# Mutating a minibinder against ferredoxin from Ignavibacterium album

Target ferredoxin: MAKDLSTQVWHGIPRKEIPWYPTITAEKCIGCELCYISCGREVFEYNETIRKATVERNYNCMVGCSTCSTVCPTEAITFPGRDLIWKFEKEYKIFKEVRKEGKEKREKKKILEERAKAEAALAKLTTRIKFELAGQFGEKGLPKILKEMIANRPFDVINFQMQVPTMKGADEGAPCYSSFEIVSTEQKDISEFASEVRNLIKDKGIVLVSETKL

Starting binder: SEEEEEKEIIEIFKEILKDLEEFQEELHKIAKKEGPKEALYVLLDVYEVLLDFYYEARKKVKNEEIAEEIGEIIQEMFDSLRIYIVPPRRQ

Structure prediction before any mutation:
Amino acid sequence: MAKDLSTQVWHGIPRKEIPWYPTITAEKCIGCELCYISCGREVFEYNETIRKATVERNYNCMVGCSTCSTVCPTEAITFPGRDLIWKFEKEYKIFKEVRKEGKEKREKKKILEERAKAEAALAKLTTRIKFELAGQFGEKGLPKILKEMIANRPFDVINFQMQVPTMKGADEGAPCYSSFEIVSTEQKDISEFASEVRNLIKDKGIVLVSETKL
Amino acid sequence: SEEEEEKEIIEIFKEILKDLEEFQEELHKIAKKEGPKEALYVLLDVYEVLLDFYYEARKKVKNEEIAEEIGEIIQEMFDSLRIYIVPPRRQ
Repeated sequence: MAKDLSTQVWHGIPRKEIPWYPTITAEKCIGCELCYISCGREVFEYNETIRKATVERNYNCMVGCSTCSTVCPTEAITFPGRDLIWKFEKEYKIFKEVRKEGKEKREKKKILEERAKAEAALAKLTTRIKFELAGQFGEKGLPKILKEMIANRPFDVINFQMQVPTMKGADEGAPCYSSFEIVSTEQKDISEFASEVRNLIKDKGIVLVSETKL
Repeated sequence: SEEEEEKEIIEIFKEILKDLEEFQEELHKIAKKEGPKEALYVLLDVYEVLLDFYYEARKKVKNEEIAEEIGEIIQEMFDSLRIYIVPPRRQ
């Protein structure tokens, strides 16, 4: 009996949800059996009556494998464009790891109530300043730069957001935008940070659009 | 076709967006247990990845309408995580 691998999981995704498998154009198949012989996952059968290979267990196919297409002498075997799936695999893994860490923590309503309380207390006791930045953030690594600038500082950062232009707008030179607010009981902390923002970001093609006391 | 393959990217990004929309609550839990700056550091790491998604799509997706749709989904990813990451206090 042919093995059934269709119940396997590929990087946490059920195999049957991934549309990666060969398709045979029967008109081009000459019956050489190379795909049948070379496939170690028993994706194919050979029909002796019509003298052609057939795909019988498409989900047995290993995601990303295309050996059968390579060995087919008449190019009768095709696959979906695999490079699109692999291009995003690394990035999808990053999100899955972040989501997995977060799921281990479960008290959402309580946290929201504490958030509202902390905001009210901060507004009463602190200076709050909004910074707005614009520029070409991509290859400059602005989130990484900001992380380093904020690290180990004695102020809080809230309401961080980022906006990218439309693709068409970007081709015409439209910038990205970002805004965030810092909150401190010490004016010196804010003044030093604003000076650092102006000096450091200047060399990165990033500008301080506004600095607004709230 | 190439266009059909590029449309598959849209569905992948929609799945990622759905995961991220649930993630805001988890960032809040990190802020409570480990401090608001630790949650901010995680947010900034995610924003770096979202920028990489944007520029990769801009470079490699050839169909302009599909590229714009991908860009809109990426902006929704940014928006899903920008509401508030510092635990507020309110009575």

All structures and binding effects described here were predicted by computation, not measured.

## The binder's helices and tail

Round 1 combined p.Glu48Val, p.Arg58Trp and p.Gln75Leu. Binder Glu48 had touched target Pro143, Arg58 had formed a salt bridge with target Asp171, and Gln75 had hydrogen-bonded to the backbone of target Met162 and Val164. The variant was inferior to the starting design by the score. Trp58 kept only a hydrogen bond to Asp171 and Leu75 lost its backbone bonds, so weaker polar anchoring may have been responsible.

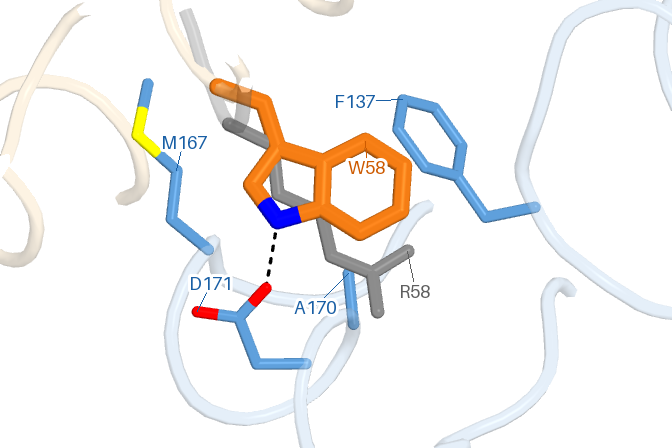
p.Arg58Trp near target Met167 and Asp171, with the old side chain overlaid in gray, the new one orange and target residues blue. Throughout, dashed lines are the polar contacts of just the one model drawn; only those that persist from model to model count as bonds in the text.

Round 2 tried p.Glu6Gln and p.Arg90Lys, in the first helix and tail, neither with a lasting target contact. The score was essentially unchanged. The new residues also stayed clear, which probably explained the tolerance.

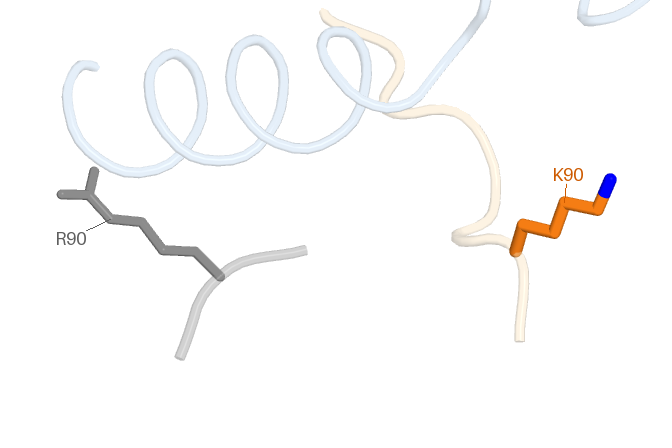
p.Arg90Lys, with no target residue close enough to draw.

Round 3 paired p.Tyr55Asp with p.Arg90Gln. In the second helix, Tyr55 had rested against target Gly138 and bonded to its backbone; Arg90 had been free. The pair was expected to enhance affinity and became the current lead. Asp55 only grazed target Gly138 and Glu139, and Gln90 brushed target Thr126. Binder Tyr54 gained a bond to the backbone of target Thr166, perhaps helped by a smaller neighbour, but neither mutation could be credited alone.

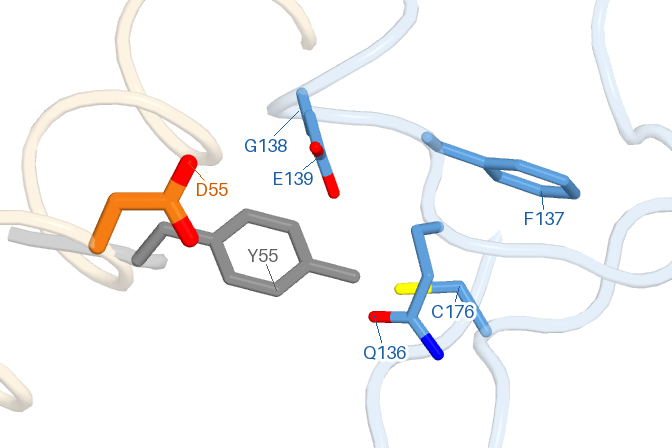
p.Tyr55Asp beside target Phe137, Gly138 and Glu139.

## Around target Phe160

Round 4 introduced p.Glu34His and p.Leu43Lys. Binder Glu34 had lacked a regular partner, while Leu43 had leaned on target Phe160. The result was inferior to the current lead by the score. Lys43 bonded to the Phe160 backbone, but the binder moved and lost first-helix contacts with target Leu84 and Phe88. A charge may have suited this hydrophobic spot poorly.

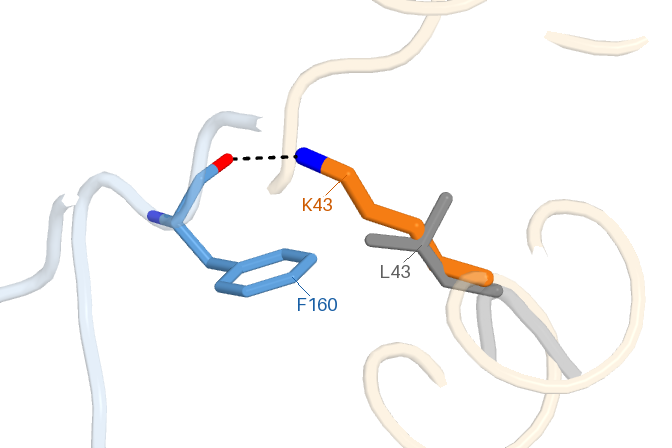
p.Leu43Lys beside target Phe160.

In round 5 came p.Leu44Asp, p.Ile74Val and p.Ile83Tyr. Binder Leu44 had nestled among target Pro143, Lys147 and Phe160, Ile74 had skimmed target Val164 and Met167, and Ile83 had paired its backbone with target Asn159 and Phe160. Together they were expected to reduce affinity sharply. The binder could not be placed reliably; burying a carboxylate at position 44 was one plausible cause.

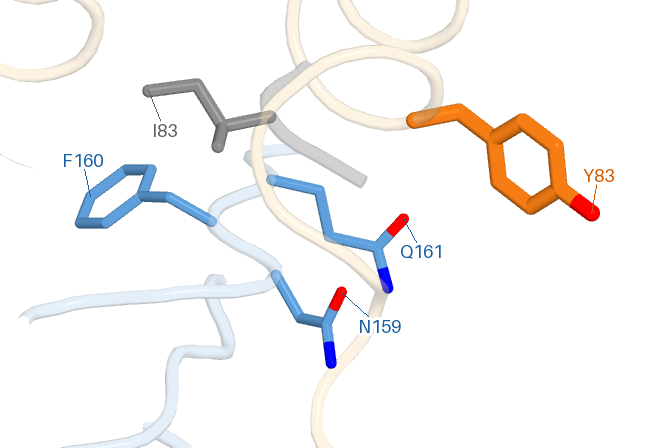
p.Ile83Tyr laid onto the earlier pose, near target Asn159, Phe160 and Gln161.

Round 6 enlarged two second-helix residues with p.Leu43Phe and p.Lys60Trp, which had touched target Phe160 and Leu84, respectively. By the score, this variant was far inferior. No trustworthy binding arrangement emerged, so crowding by either ring remained a guess.

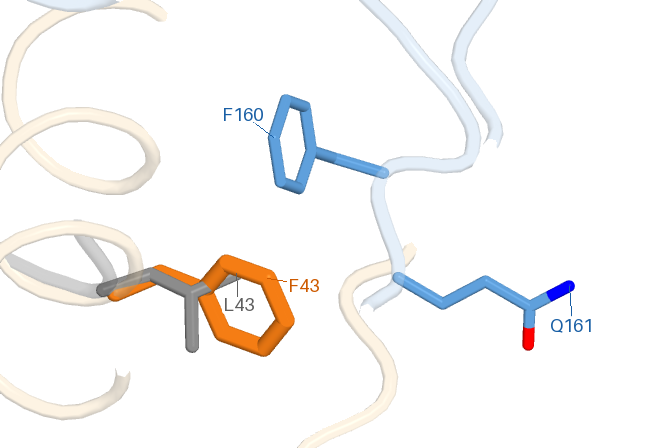
p.Leu43Phe laid onto the earlier pose, near target Phe160 and Gln161.

## The second and third helices

Round 7 brought p.Lys37Gln, p.Tyr41Trp and p.Gly71Ser. Binder Lys37 had bonded to the backbone of target Arg153 and Phe155, Tyr41 had lain against target Lys147 and Ala151, and Gly71 had just reached target Met167. The trio was superior by the score and became the current lead, retaining the round 3 mutations. In a shifted pose, Gln37 hydrogen-bonded to target Asp156 and touched target Arg115, Trp41 additionally reached target Ile150, and Ser71 bonded to the Met167 backbone. Broader nonpolar coverage and well-placed hydrogen bonds could both have contributed.

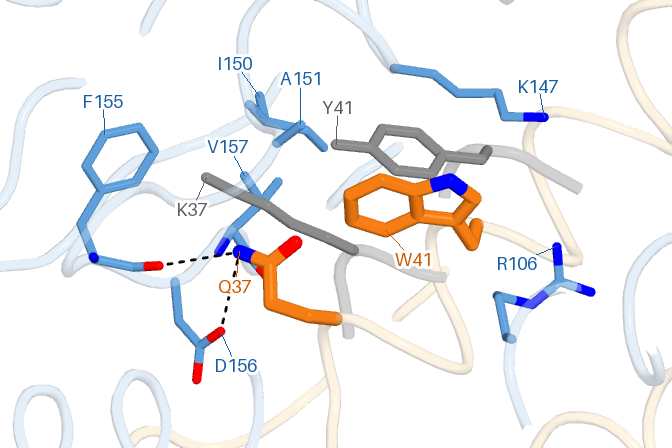
p.Lys37Gln and p.Tyr41Trp near target Lys147, Ile150, Ala151 and Asp156.

Round 8 tested p.Glu68Lys, p.Ile73Leu and p.Arg89Tyr, at third-helix and tail positions without persistent contacts. Predicted affinity stayed about level, and the current lead was kept. Tyr89 met target Leu122, while binder Glu26, Pro36 and Gln37 lost contacts with target Arg99, Glu119 and Arg115, respectively, suggesting that these outer contacts were not decisive.

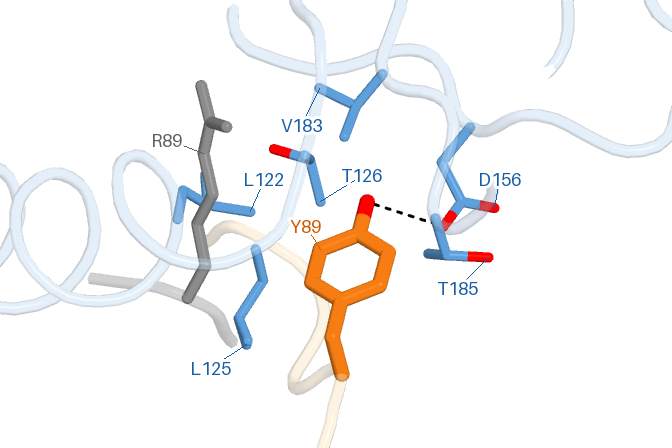
p.Arg89Tyr near target Leu122, Leu125 and Thr126.

## The target's strand edge and adjoining surfaces

Round 9 combined p.Phe53Leu, p.Ile83Pro and p.Val86Glu. Binder Phe53 had contacted target Trp86 and Glu89, Ile83 had maintained its backbone pairing with target Asn159 and Phe160, and Val86 had been unengaged. A large reduction in affinity was expected. Leu53 lost its contacts, Glu86 brushed Asn159, and the pairing disappeared, plausibly because proline has no amide hydrogen to donate.

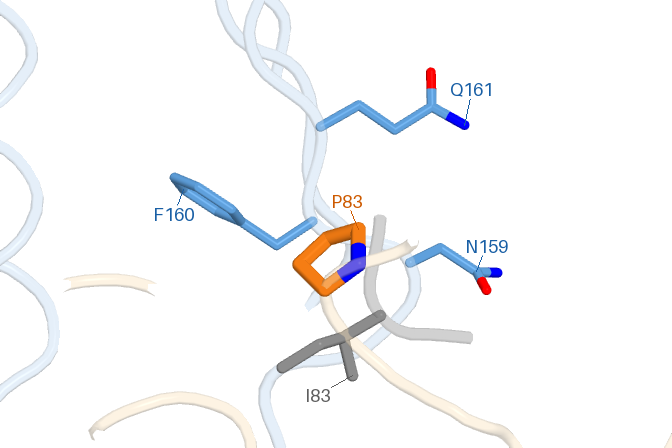
p.Ile83Pro beside target Asn159, Phe160 and Gln161.

For round 10, the mutations were p.Phe23Met, p.Ser71Ala and p.Asp79Glu. Binder Phe23 had rested against target Arg99, while Ser71 and Asp79 had hydrogen-bonded to target Met167 and Gln163. The score marked the variant as inferior. Ala71 still touched Met167 but had no hydroxyl, and Met23 and Glu79 disengaged; any of these losses might have mattered.

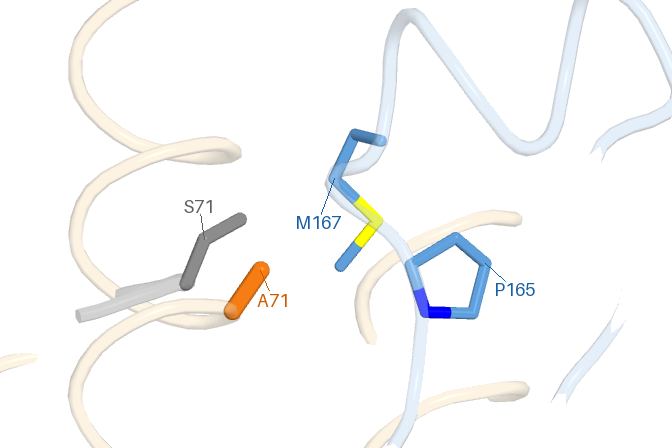
p.Ser71Ala near target Pro165 and Met167.

Round 11 made p.Val49Tyr and p.Tyr54Thr in the second helix. Val49 had touched target Val98; Tyr54 had lain against target Val164, Pro165 and Ala170, bonding to the backbone of Pro165 and Thr166. The pair was expected to reduce affinity. Tyr49 only skimmed target Glu89, and Thr54 lost its contacts, probably being too short to reach that loop.

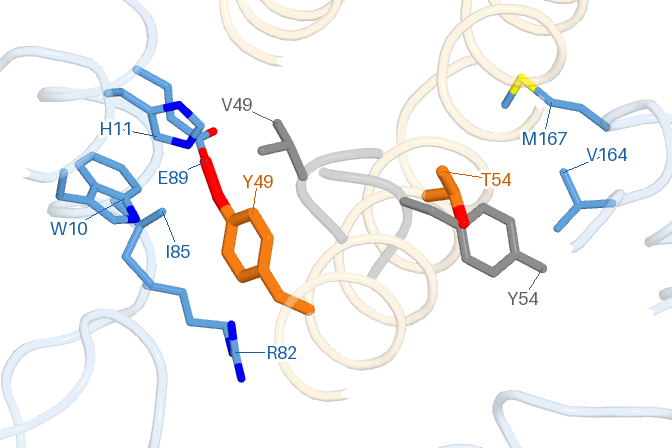
p.Tyr54Thr and p.Val49Tyr, with target Glu89, Val164 and Met167 among the residues drawn.

Round 12 revisited p.Val86Glu and p.Arg89Tyr, at tail positions without stable partners. This combination was far inferior by the score. Glu86 grazed target Asn159 and Tyr89 stayed free, so direct contacts explained little. Suspicion fell on Glu86, which had also appeared in round 9, whereas Tyr89 had been tolerated in round 8.

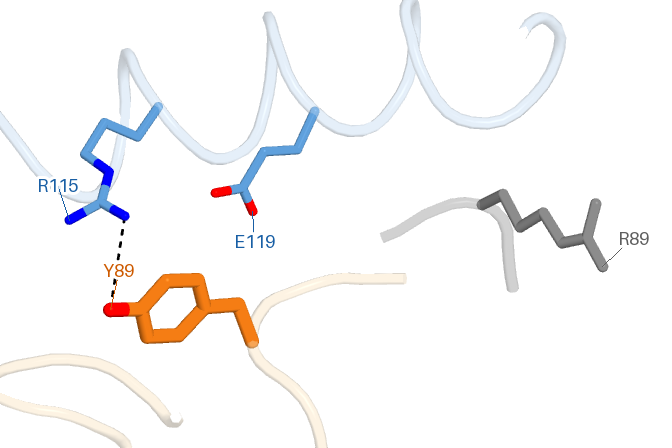
p.Arg89Tyr with target Arg115 and Glu119.

Round 13 applied p.Gln37Ile, p.Glu38Ala and p.Pro87Tyr. Binder Gln37 had bonded to target Asp156, Glu38 had formed a salt bridge with target Arg106, and Pro87 had sat against target Leu122 and Ile158. Affinity was expected to be reduced. Ile37 touched Asp156 and target Val157 without a hydrogen bond, and the other two lost contact, so nonpolar contact apparently did not replace what was lost.

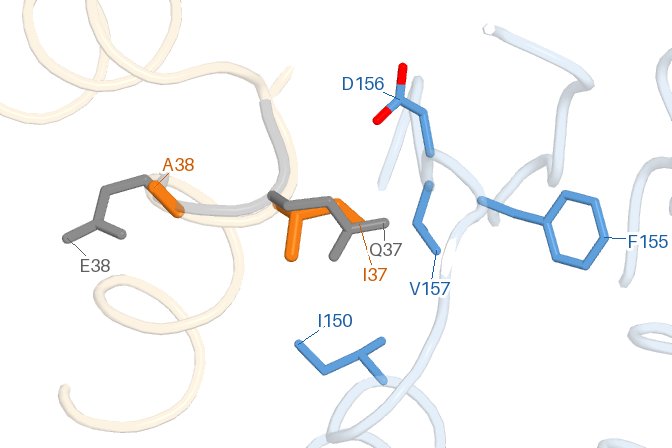
p.Gln37Ile and p.Glu38Ala near target Phe155, Asp156 and Val157.

## The first helix and the target's Met167 region

Round 14 altered the first helix with p.Leu20Lys and p.Glu34Leu. Leu20 had made no consistent contact, and Glu34 had merely skirted target Leu112 and Arg115. The variant proved far inferior by the score. Neither replacement engaged the target, leaving the drop unexplained by their contacts; Lys20 might have disturbed the binder's own fold.

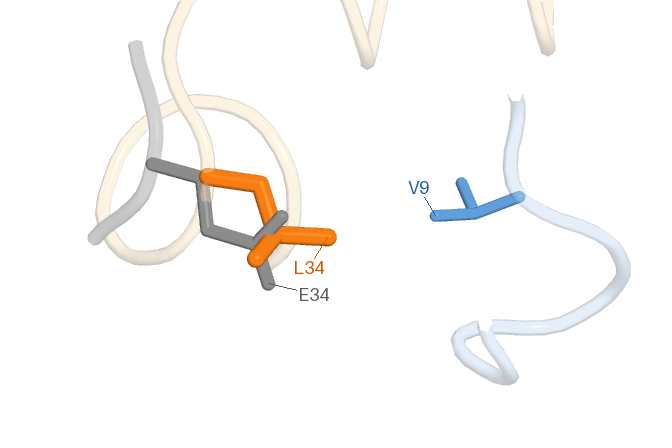
p.Glu34Leu with target Val9.

Round 15 grouped p.Leu50Tyr, p.Glu56Asp and p.Arg58Leu in the second helix. Leu50 had brushed target Phe95, while Glu56 and Arg58 had formed salt bridges with target Arg82 and Asp171. These mutations were expected to reduce affinity greatly. Tyr50 and Asp56 made no lasting contact, and Leu58 lay against target Phe137, Met167 and Ala170. Losing both bridges was a likely contributor, echoing the loss of Arg58 in round 1.

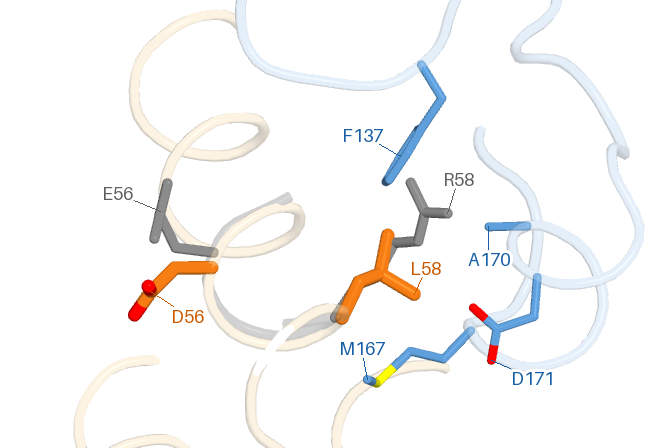
p.Arg58Leu and p.Glu56Asp, with target Phe137, Met167, Ala170 and Asp171.

Round 16 comprised p.Asp19Ile, p.Ile70Leu and p.Pro88Lys. Binder Asp19 had touched target Phe95, Ile70 had touched target Met167, and Pro88 had been free. The outcome was inferior by the score. Ile19 and Leu70 kept the same partners and Lys88 found none, so their contacts offered no clear reason.

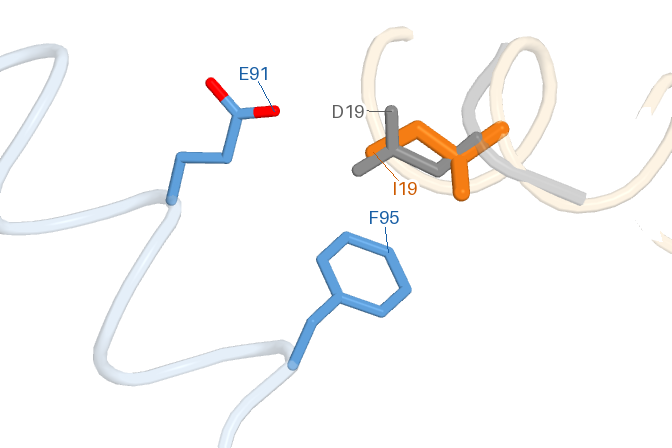
p.Asp19Ile near target Glu91 and Phe95.

## The whole interface

The best design came from round 7 and carried p.Lys37Gln, p.Tyr41Trp, p.Tyr55Asp, p.Gly71Ser and p.Arg90Gln. It was far superior to the start by the score, with a confidently predicted interface.

Final binder: SEEEEEKEIIEIFKEILKDLEEFQEELHKIAKKEGPQEALWVLLDVYEVLLDFYDEARKKVKNEEIAEEISEIIQEMFDSLRIYIVPPRQQ

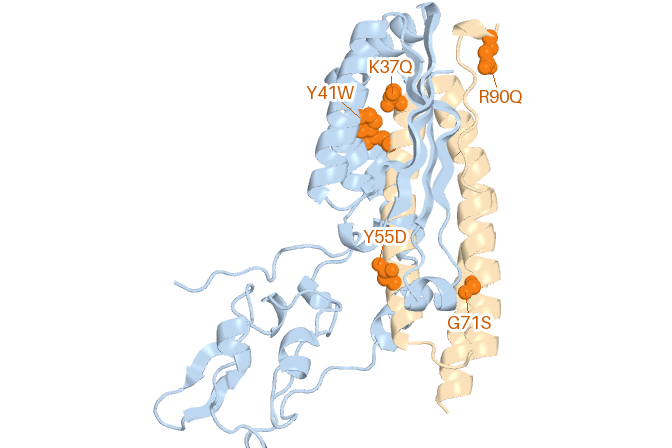
The final complex, with the target pale blue, the binder pale orange and mutated side chains as orange spheres.

Because mutations came in groups, individual preferences remained inferences. The predictions favored a hydrophobic second-helix face: binder Leu40, Trp41, Leu44, Tyr47 and Leu51 covering target Pro143, Ile150, Phe160 and Met162. Binder Tyr54 supplied a long aromatic side chain able to bond to the target backbone at Pro165 and Thr166, and Ile83 an intact backbone amide for pairing with the target's strand.

Around that core, they favored neutral hydrogen-bonding residues at binder positions 37 and 71, a short Asp at 55, and complementary charges: binder Glu38, Glu56 and Arg58 opposite target Arg106, Arg82 and Asp171. They disfavored combinations that removed those bridges, shortened binder Tyr54, put a charge at binder position 20, 43, 44 or 86, added bulky rings at 43 and 60, or placed proline at 83.